# The ERF4 surface around Tyr67: notes on a two-helix binder

The landmark of this site is a loop tyrosine on the target, Ras modification protein ERF4 from Ustilaginaceae (the chain used may be one domain of it). The starting binder, a 70-residue minibinder, covered that tyrosine with three neighbouring turns of its second helix. Every structure and every ranking on this page came out of a structure prediction model; nothing was measured at the bench.

Target sequence: MVDVEKPTTTTTPTPISPPKDSDAFYAPPTSSYYFGPPTSTSAFGEPVTGTPTIHLPKEIVRVERDYSAGELPQFHSSFPLELEGRISPTAFGEIINDLNSALISAHNPTKTWIDNSAAILSFYLTSLVFGTHYQREMKELEEWIGKTNKEQLEKVGLRMKNPKACGWQFVEIEYF

Starting binder: SLLREIIDDFLEEALHELHVARRLKEEVRAAMRANAGSSPERREYLRQKHEAVLKNERAVERRIATLQAA

Predicted structure:
């Protein structure tokens, strides 16, 4: 009987070995859904101590998806408190608005093509056109993300990951 | 073929999207259980989020079916 019936909050027992700061401290963070203010053990509010693209982030901030647009991936521009002191709410909002605009450009034609093309002979013939369009838009998005990171976010110890890596379900912002 | 590869790329992306959507669904369900004693406002927010995540999951599944039928 391998199932852990007792609370899953205790996933692993503490090993007998020395403090886990050397192992756990350097493990890459993962994002998770949660409510509430940052915990006292988080790095939020601390000075920048890592260099984006070189070091691992200390935390990851999740920007929630705005489902009001349905299948079209859009993200809420509400300012996460975790980013206070690193970027202004106005600058954050502009970045998210620009991301949302790029996603409309990339996803709206592709979604329409798929919706209208189910089981139609011409689907294969047009796949090159829409696939090429999508690939170009994804390339432009990746370049824009890189530019935004380099010019704005890395300067304040942040790095935005491409939401494609999270299946468009949220945006991860690495906090260094 | 190139055309099949393009459609398969969209399918692979949709399958990844579904995988992450299902993990998020389970995260929201865990949050709902952890907040069963929370304010009515927080419980309603989580209920609405769960409903939206479920709807999105079903939409991604339909898109996968379309791509598989091609």

## The site at the start

The tyrosine is Tyr67, and binder residues Ala52, Val53 and Asn56 lay against it. Around it the target offered a mixed surface. On one side were charged groups: Arg62, Glu64, Arg65 and Glu71. On another were the aromatic rings of Tyr33 and Phe35. Further along, helix 1 of the binder ran past target residues Tyr124, Leu128 and Tyr134, then past Lys164, Gly167, Trp168 and Gln169. Glu13 of the binder paired with Lys164, Glu27 with Arg62, and Arg63 with Glu71.

## Glu71 and the end of helix 2

The first mutant carried two swaps, arginine 63 to glutamine and alanine 70 to proline. Arg63, late in helix 2, formed a salt bridge with the target's Glu71 and rested on Ile114. Ala70, in the tail, touched Phe123 and made a backbone hydrogen bond to Tyr124. The mutant ranked level with the template, which was kept. Gln63 still hydrogen-bonded to Glu71 and also reached Lys111, while Pro70 had only a trace of contact with Ile120. Glutamine is polar but uncharged, so its new hydrogen bonds may have made up for the lost salt bridge.

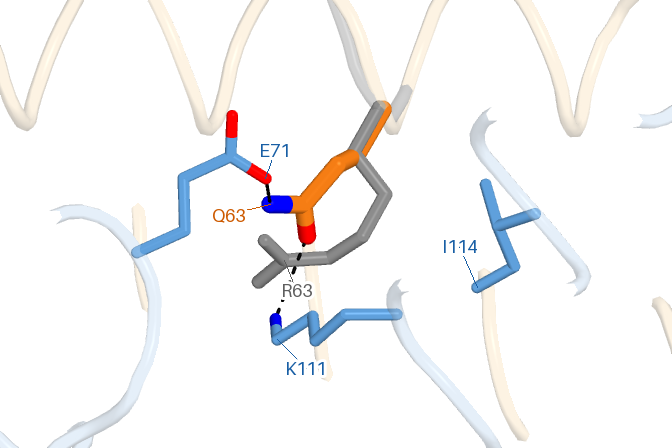
Arginine 63 to glutamine, with target residues Glu71, Lys111 and Ile114; the old side chain is gray, the new one orange and the target blue, and the old binder is laid onto the new pose. The close-ups each come from a single predicted structure, whose polar contacts are dashed; only those that persist from model to model count as bonds in the text.

The next mutant combined leucine 2 to glutamine with asparagine 56 to histidine. Leu2, at the start of helix 1, sat against Leu128. Asn56, in helix 2, hydrogen-bonded to Arg65 and Gln169 and lay against Tyr67. This pair was predicted to bind more tightly, and both swaps entered the template. His56 kept Tyr67 and Gln169, gave up Arg65, and gained a hydrogen bond to Glu71; Gln2 still touched Leu128. The binder also shifted, and Glu17 now paired with Lys111. Histidine's polar ring suits a spot between a tyrosine and an acid, which may have helped, but the two swaps were never separated.

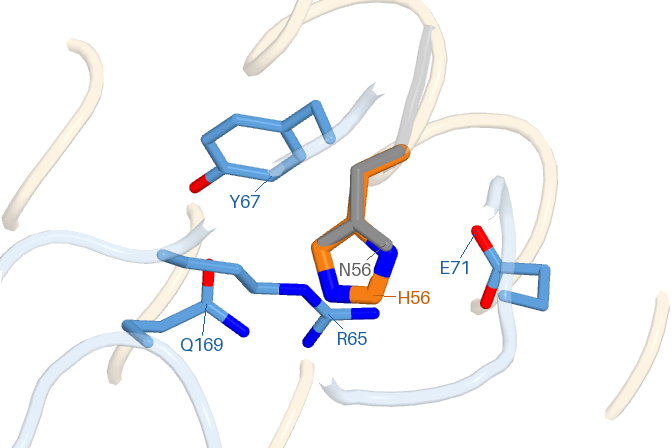
Asparagine 56 to histidine, with target residues Arg65, Tyr67, Glu71 and Gln169; the old binder is laid onto the new pose.

## The Tyr134 helix and the Phe35 loop

Phenylalanine 10 to tyrosine came next, alone. Phe10, in helix 1, was surrounded by Thr110, Trp113, Ile114, Gly131 and Tyr134 of the target. The mutant ranked higher, and Tyr10 was carried forward. After another shift in the pose, the new ring kept steady contact only with Tyr134. Fewer contacts and a better rank do not fit together easily, so the contacts leave this gain unexplained.

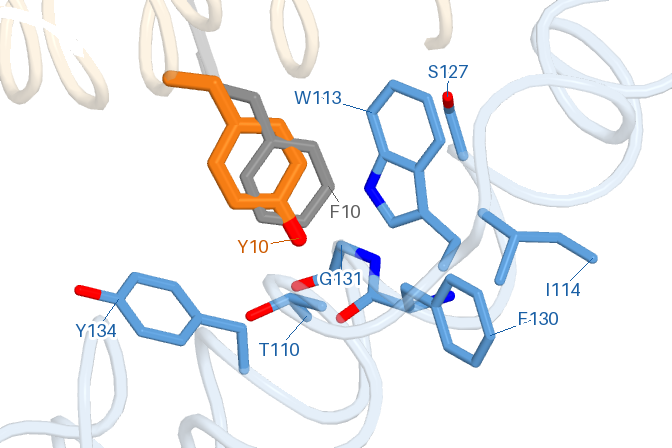
Phenylalanine 10 to tyrosine, with target residues Thr110, Trp113, Ile114, Ser127, Phe130, Gly131 and Tyr134.

Another single swap was leucine 46 to tyrosine, near the start of helix 2. In the starting design Leu46 had leaned on Tyr33 and Phe35, but in the current template it held no steady contact. The result was a tie, and leucine stayed. Tyr46 only grazed Tyr34 and Phe35, while His56 settled more closely on Glu71. The position probably sat too near the edge for a larger ring to add much.

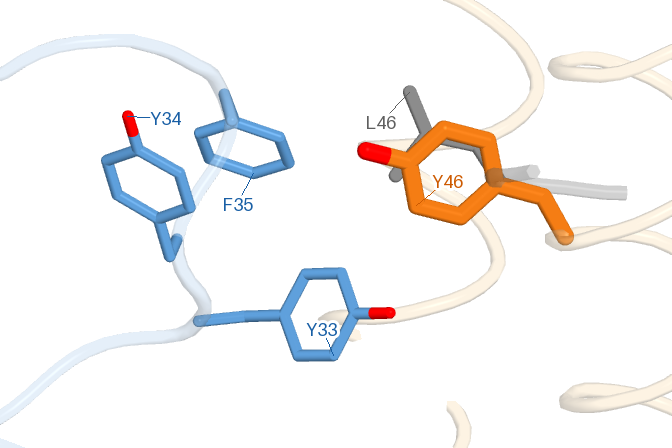
Leucine 46 to tyrosine, with target residues Tyr33, Tyr34 and Phe35.

## Glu71 and Gly167

Alanine 59 to threonine was tried by itself. Ala59, in helix 2, rested on the target's Glu71. The mutant ranked worse, and alanine was retained. Thr59 touched the same glutamate. Elsewhere, Tyr10 gained Thr110 and Ile114 and Arg42 gained Tyr34, but Leu3 lost Leu128. Threonine is bulkier than alanine, and the extra size may have been awkward in a spot already in contact.

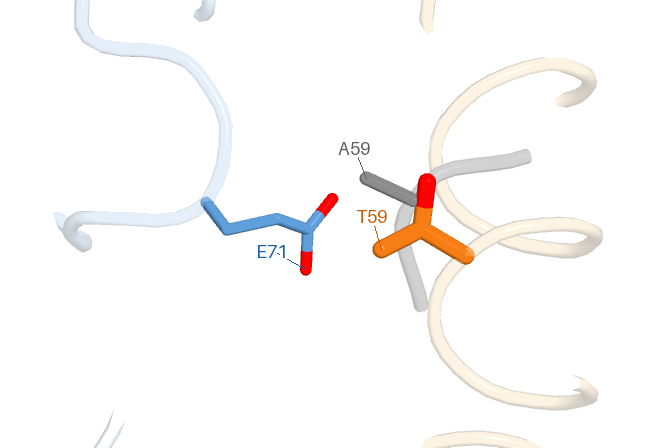
Alanine 59 to threonine, with target residue Glu71.

Two swaps in helix 1 were then made together: glutamate 17 to lysine and alanine 34 to arginine. Glu17 lay against Gly167 and formed a salt bridge with Lys111, though it also sat close to the like-charged Glu71. Ala34 had no steady contact. The mutant was predicted to bind more weakly and was dropped. Lys17 moved onto Trp168, and Arg34 found nothing to hold. The pose shifted, costing Val53 its place on Tyr67 and Arg63 its salt bridge with Glu71. A positive charge at 17 cannot pair with Lys111, which may be part of the cost, though the swaps were not tested apart.

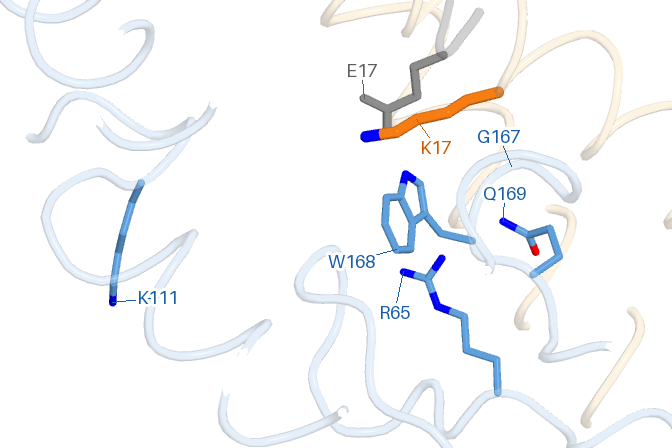
Glutamate 17 to lysine, with target residues Arg65, Lys111, Gly167, Trp168 and Gln169.

## Glu64 and the Tyr124 helix

Lysine 49 to arginine was the only swap in the next mutant. Lys49, in helix 2, made a salt bridge with the target's Glu64. In rank there was nothing to choose between mutant and template, so lysine stayed. Arg49 kept the salt bridge, spread over Tyr67, and its side chain hydrogen-bonded to the backbone of Arg65. In exchange, Arg42 lost its hydrogen bond to the backbone of Tyr34, and Tyr45 came away from Tyr34. With the positive charge preserved, the local gains and these losses may simply have cancelled.

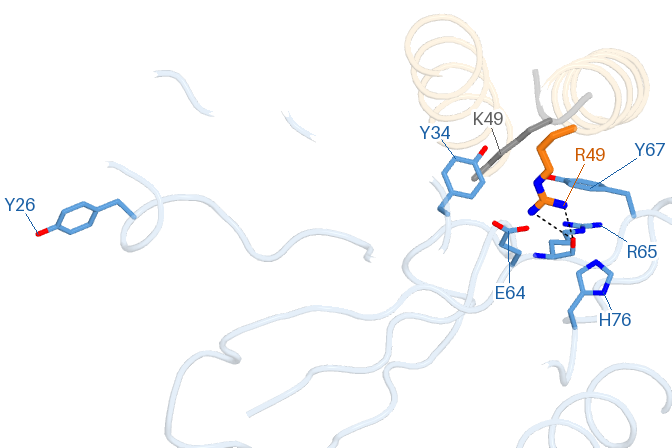
Lysine 49 to arginine, with target residues Tyr26, Tyr34, Glu64, Arg65, Tyr67 and His76.

Leucine 3 to arginine followed, near the start of helix 1. Leu3 nestled among Tyr124, Ser127 and Leu128. This mutant ranked about the same as the template, and leucine was kept. Arg3 stayed against Tyr124, and its side chain hydrogen-bonded to that residue's backbone, but it let go of Ser127 and Leu128. The new polar bond plausibly paid for the lost nonpolar contact.

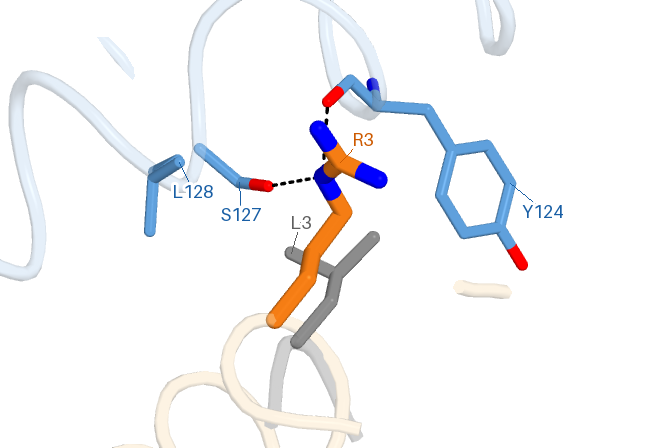
Leucine 3 to arginine, with target residues Tyr124, Ser127 and Leu128.

## Gly167, Gln169 and Arg62

A second double mutant at position 17 joined glutamate 17 to leucine with leucine 24 to alanine, both in helix 1. Glu17 still had its salt bridge with Lys111, its contact with Gly167 and its uneasy closeness to Glu71; Leu24 covered Gln169. The mutant ranked far worse and was discarded. Leu17 kept Gly167 but had no charge to offer Lys111, and Ala24 left only a faint touch on Gln169. The pose moved, and Tyr10 lost Tyr134, Leu3 lost Leu128 and Glu13 lost its hydrogen bond to Trp168. Less polar pairing at 17 and less bulk at 24 could each have contributed; the pair cannot say which mattered more.

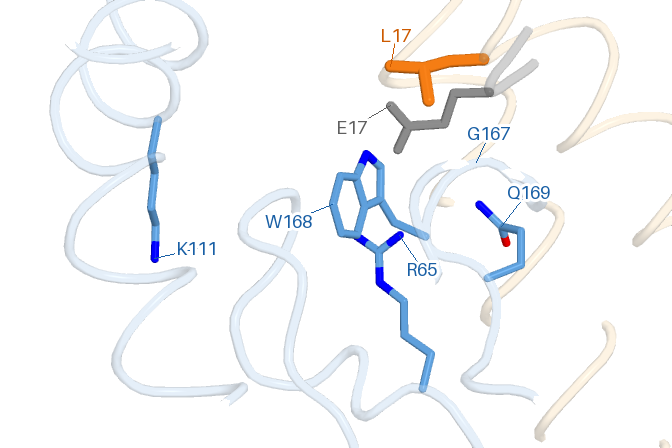
Glutamate 17 to leucine, with target residues Arg65, Lys111, Gly167, Trp168 and Gln169.

Next, glutamate 27 to glycine was paired with leucine 67 to alanine. Glu27, in helix 1, formed a salt bridge with the target's Arg62, and Leu67, near the end of helix 2, rested on Phe123. The mutant ranked lower, and neither swap was kept. Gly27 touched nothing steadily and Ala67 only brushed Phe123. Tyr45 gained a hydrogen bond to Glu64, but Tyr10 lost Tyr134 and Glu17 lost Lys111. Glycine has no side chain with which to answer Arg62, a likely share of the loss, although the smaller residue at 67 may have added to it.

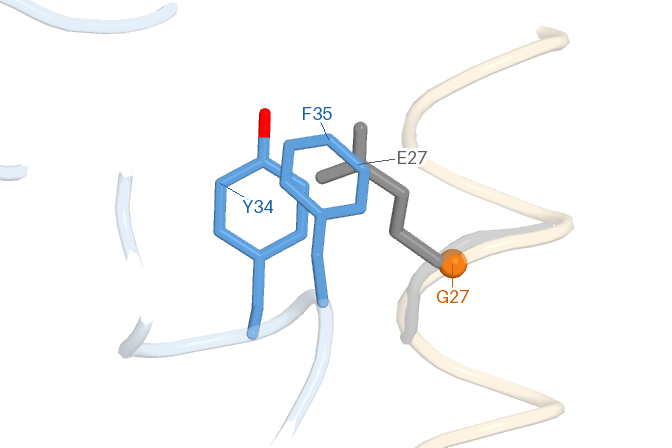
Glutamate 27 to glycine, with target residues Tyr34 and Phe35; the old binder is laid onto the new pose.

Arginine 33 to asparagine and alanine 34 to leucine were made together at the far end of helix 1. Neither old residue had a steady contact with the target. The mutant matched the template in rank, and the template stood. The new residues made no steady contact either, while Tyr10 picked up Thr110 and His56 picked up Glu71. Both positions seem to lie out of the target's reach.

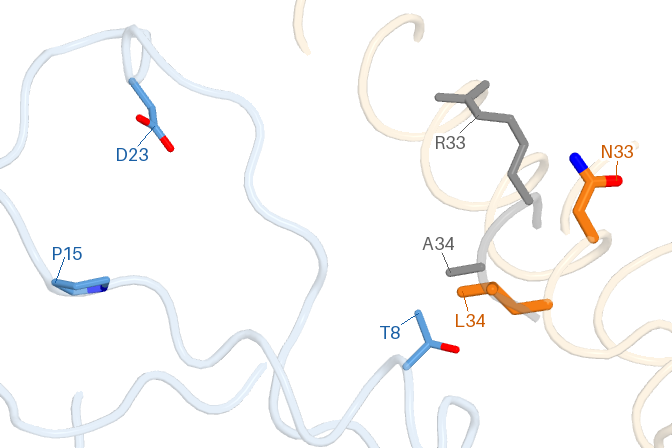
Arginine 33 to asparagine and alanine 34 to leucine, with target residues Thr8, Pro15 and Asp23.

## From the Phe35 loop to Tyr67

Two swaps in helix 2 formed the next mutant: arginine 42 to tyrosine and lysine 49 to leucine. Arg42 lay on Phe35, and its side chain hydrogen-bonded to the backbones of Tyr34 and Phe35. Lys49 had its salt bridge with Glu64. The mutant was predicted to bind more tightly, and both swaps joined the template. Tyr42 had only a glancing contact with Thr8, while Leu49 settled on Tyr67. The pose shifted again: Tyr45 now hydrogen-bonded to Glu64, Arg63 moved away from the like-charged Lys111, and Glu17 gave up its salt bridge with Lys111. A nonpolar leucine is a natural neighbour for a tyrosine ring and may explain some of the gain, but neither swap was isolated.

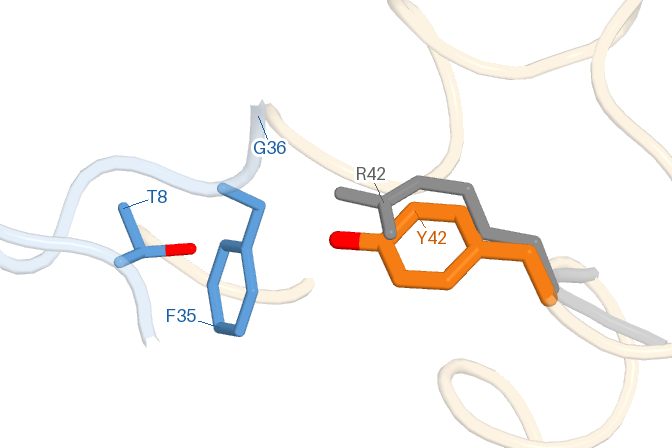
Arginine 42 to tyrosine, with target residues Thr8, Phe35 and Gly36; the old binder is laid onto the new pose.

## Back to the binder's two ends

Arginine 63 to lysine was combined with alanine 70 to tryptophan. Arg63 held its salt bridge with Glu71, and Ala70 just reached Tyr124. The mutant ranked worse, and the template was unchanged. Trp70 spread over Trp113 and Phe123, but Lys63 missed Glu71 and only skimmed Ile114. Glu17 also lost the salt bridge it had formed with Arg65. The missing pairing with Glu71 may have outweighed the new aromatic contacts; the earlier glutamine, which ranked level, had at least kept a hydrogen bond there.

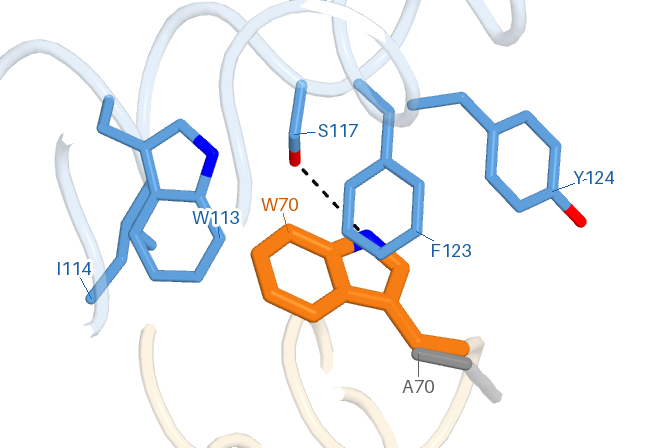
Alanine 70 to tryptophan, with target residues Trp113, Ile114, Ser117, Phe123 and Tyr124.

Leucine 3 to isoleucine was a single, conservative swap. Leu3 touched Tyr124 and Leu128. The mutant ranked far worse, and leucine remained. Ile3 kept Tyr124 but lost Leu128, even as Ile7 gained Phe123 and Tyr10 gained Trp113 and a hydrogen bond to the backbone of Phe130. Arginine at this position had also given up Leu128 without a penalty, but it brought a hydrogen bond in return. Isoleucine brought none, though that hardly accounts for so large a drop.

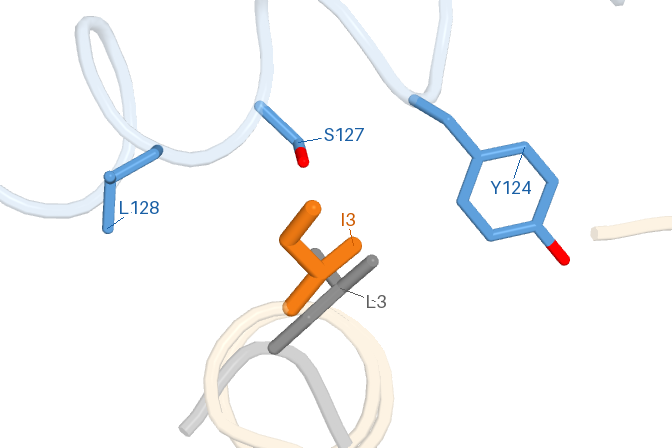
Leucine 3 to isoleucine, with target residues Tyr124, Ser127 and Leu128.

## The inner face of helix 1

Isoleucine 7 to leucine and leucine 24 to methionine were tested together. Ile7 sat against Tyr124, and Leu24 lightly touched Tyr33, Arg62, Tyr67 and Gln169. The pair was predicted to bind more weakly and went no further. Leu7 held Tyr124 and added Phe123; Met24 made equally light contact with Arg62, Tyr67 and Phe170. Glu17 traded Arg65 for Lys111, and Arg63 came close to Lys111. That last approach sets two positive charges near each other, a possible but partial explanation.

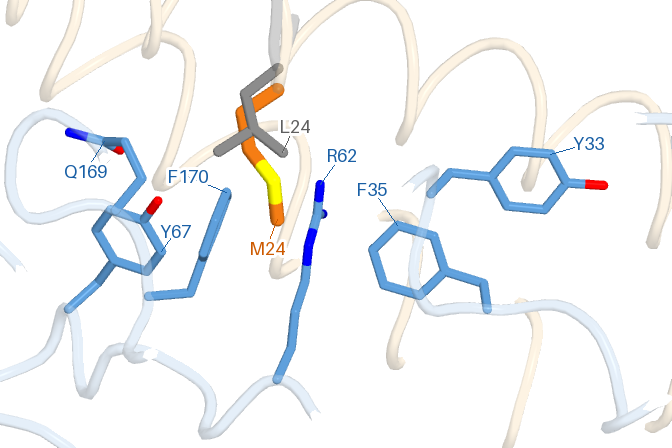
Leucine 24 to methionine, with target residues Tyr33, Phe35, Arg62, Tyr67, Gln169 and Phe170.

Glutamate 17 to serine came with glutamate 44 to leucine. Glu17 had a salt bridge with Arg65 and lay against Gly167, with Glu71 uncomfortably near. Glu44, in helix 2, had no steady contact. The mutant ranked on a par with the template, which was left as it was. The side chain of Ser17 hydrogen-bonded to the backbone of Gly167, and Leu44 touched nothing steadily. In a shifted pose, Glu13 exchanged Lys164 for Trp168. Serine is small and polar, so its hydrogen bond, together with relief from Glu71, may have balanced the lost salt bridge.

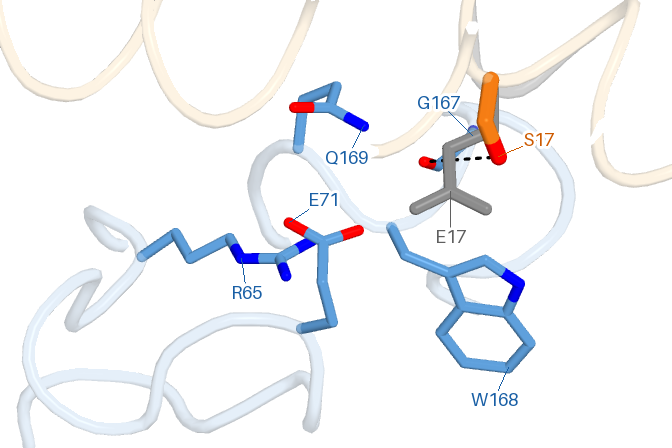
Glutamate 17 to serine, with target residues Arg65, Glu71, Gly167, Trp168 and Gln169.

Alanine 21 to tyrosine was joined by alanine 70 to proline. Ala21, in helix 1, made a light touch on Gln169, and Ala70 did the same on Tyr124. The mutant ranked far lower and was set aside. The model could not settle on a trustworthy placement for the complex, so no new contacts can be read from it. Tyrosine is much larger than alanine and may have crowded the helix against the target. Proline 70 had appeared earlier in a mutant that ranked level, but that is a hint, not a separation of the two swaps.

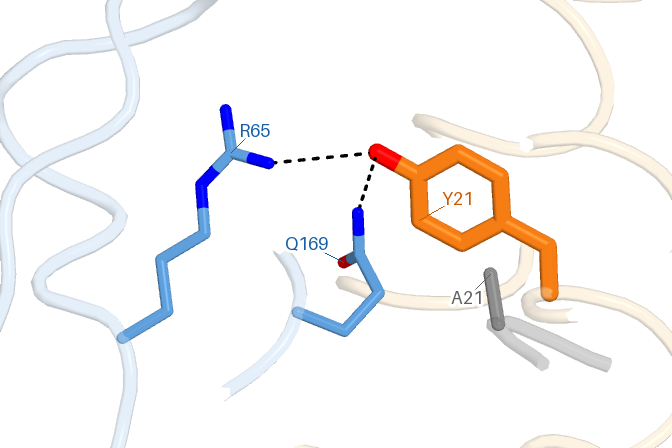
Alanine 21 to tyrosine, with target residues Arg65 and Gln169.

## The final complex

The best design overall was the template that gained Tyr42 and Leu49, which also carried Gln2, Tyr10 and His56. It ranked far better than the starting binder, and its interface was modelled with confidence.

Final binder: SQLREIIDDYLEEALHELHVARRLKEEVRAAMRANAGSSPEYREYLRQLHEAVLKHERAVERRIATLQAA

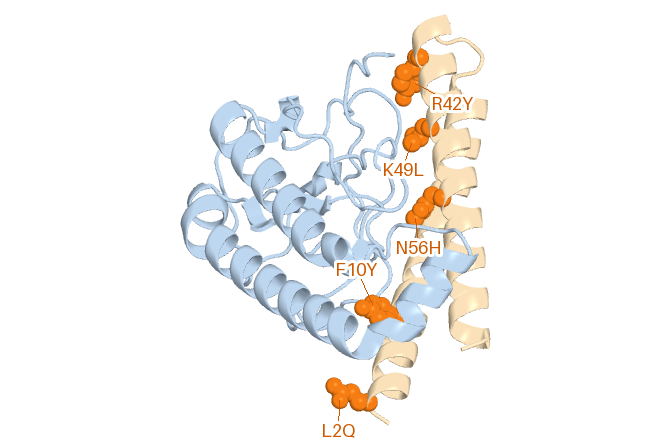
The whole final complex, with the target pale blue, the binder pale orange and the side chains that differ from the start shown as orange spheres.

## What this target wants from a binder

The predictions favor a nonpolar patch over Tyr67, supplied by Leu49, Ala52 and Val53, with a polar, ring-bearing His56 beside it to reach Glu71 and Gln169. Leu49 and His56 each arrived with a partner, so their individual worth is unproven, and positions 52 and 53 were never varied.

Glu71 asks for a partner at position 63. Arginine served best, glutamine held level, and lysine, tested alongside Trp70, lost the contact and ranked lower. Position 59 next to it should stay small, since threonine alone ranked worse.

Along helix 1, tyrosine is the clear preference at position 10. Position 3 accepted leucine or arginine but not isoleucine. Position 17 did best with glutamate or serine; lysine and leucine appeared only in mutants that ranked lower. Glu27 is worth keeping opposite Arg62, and bulk at position 21 looks risky, though both lessons come from paired swaps. Glu13, hydrogen-bonded to Tyr134 and Trp168, and His16, whose side chain hydrogen-bonded to the backbone of Ala165, were never changed and are sensible to preserve.

Positions 33, 34, 44 and 46 had little hold on the target and offered little to gain. The main things to avoid are leaving the target's charges without partners, adding size where the helices already sit close, and assuming that a new contact, even a large aromatic one, will improve the rank.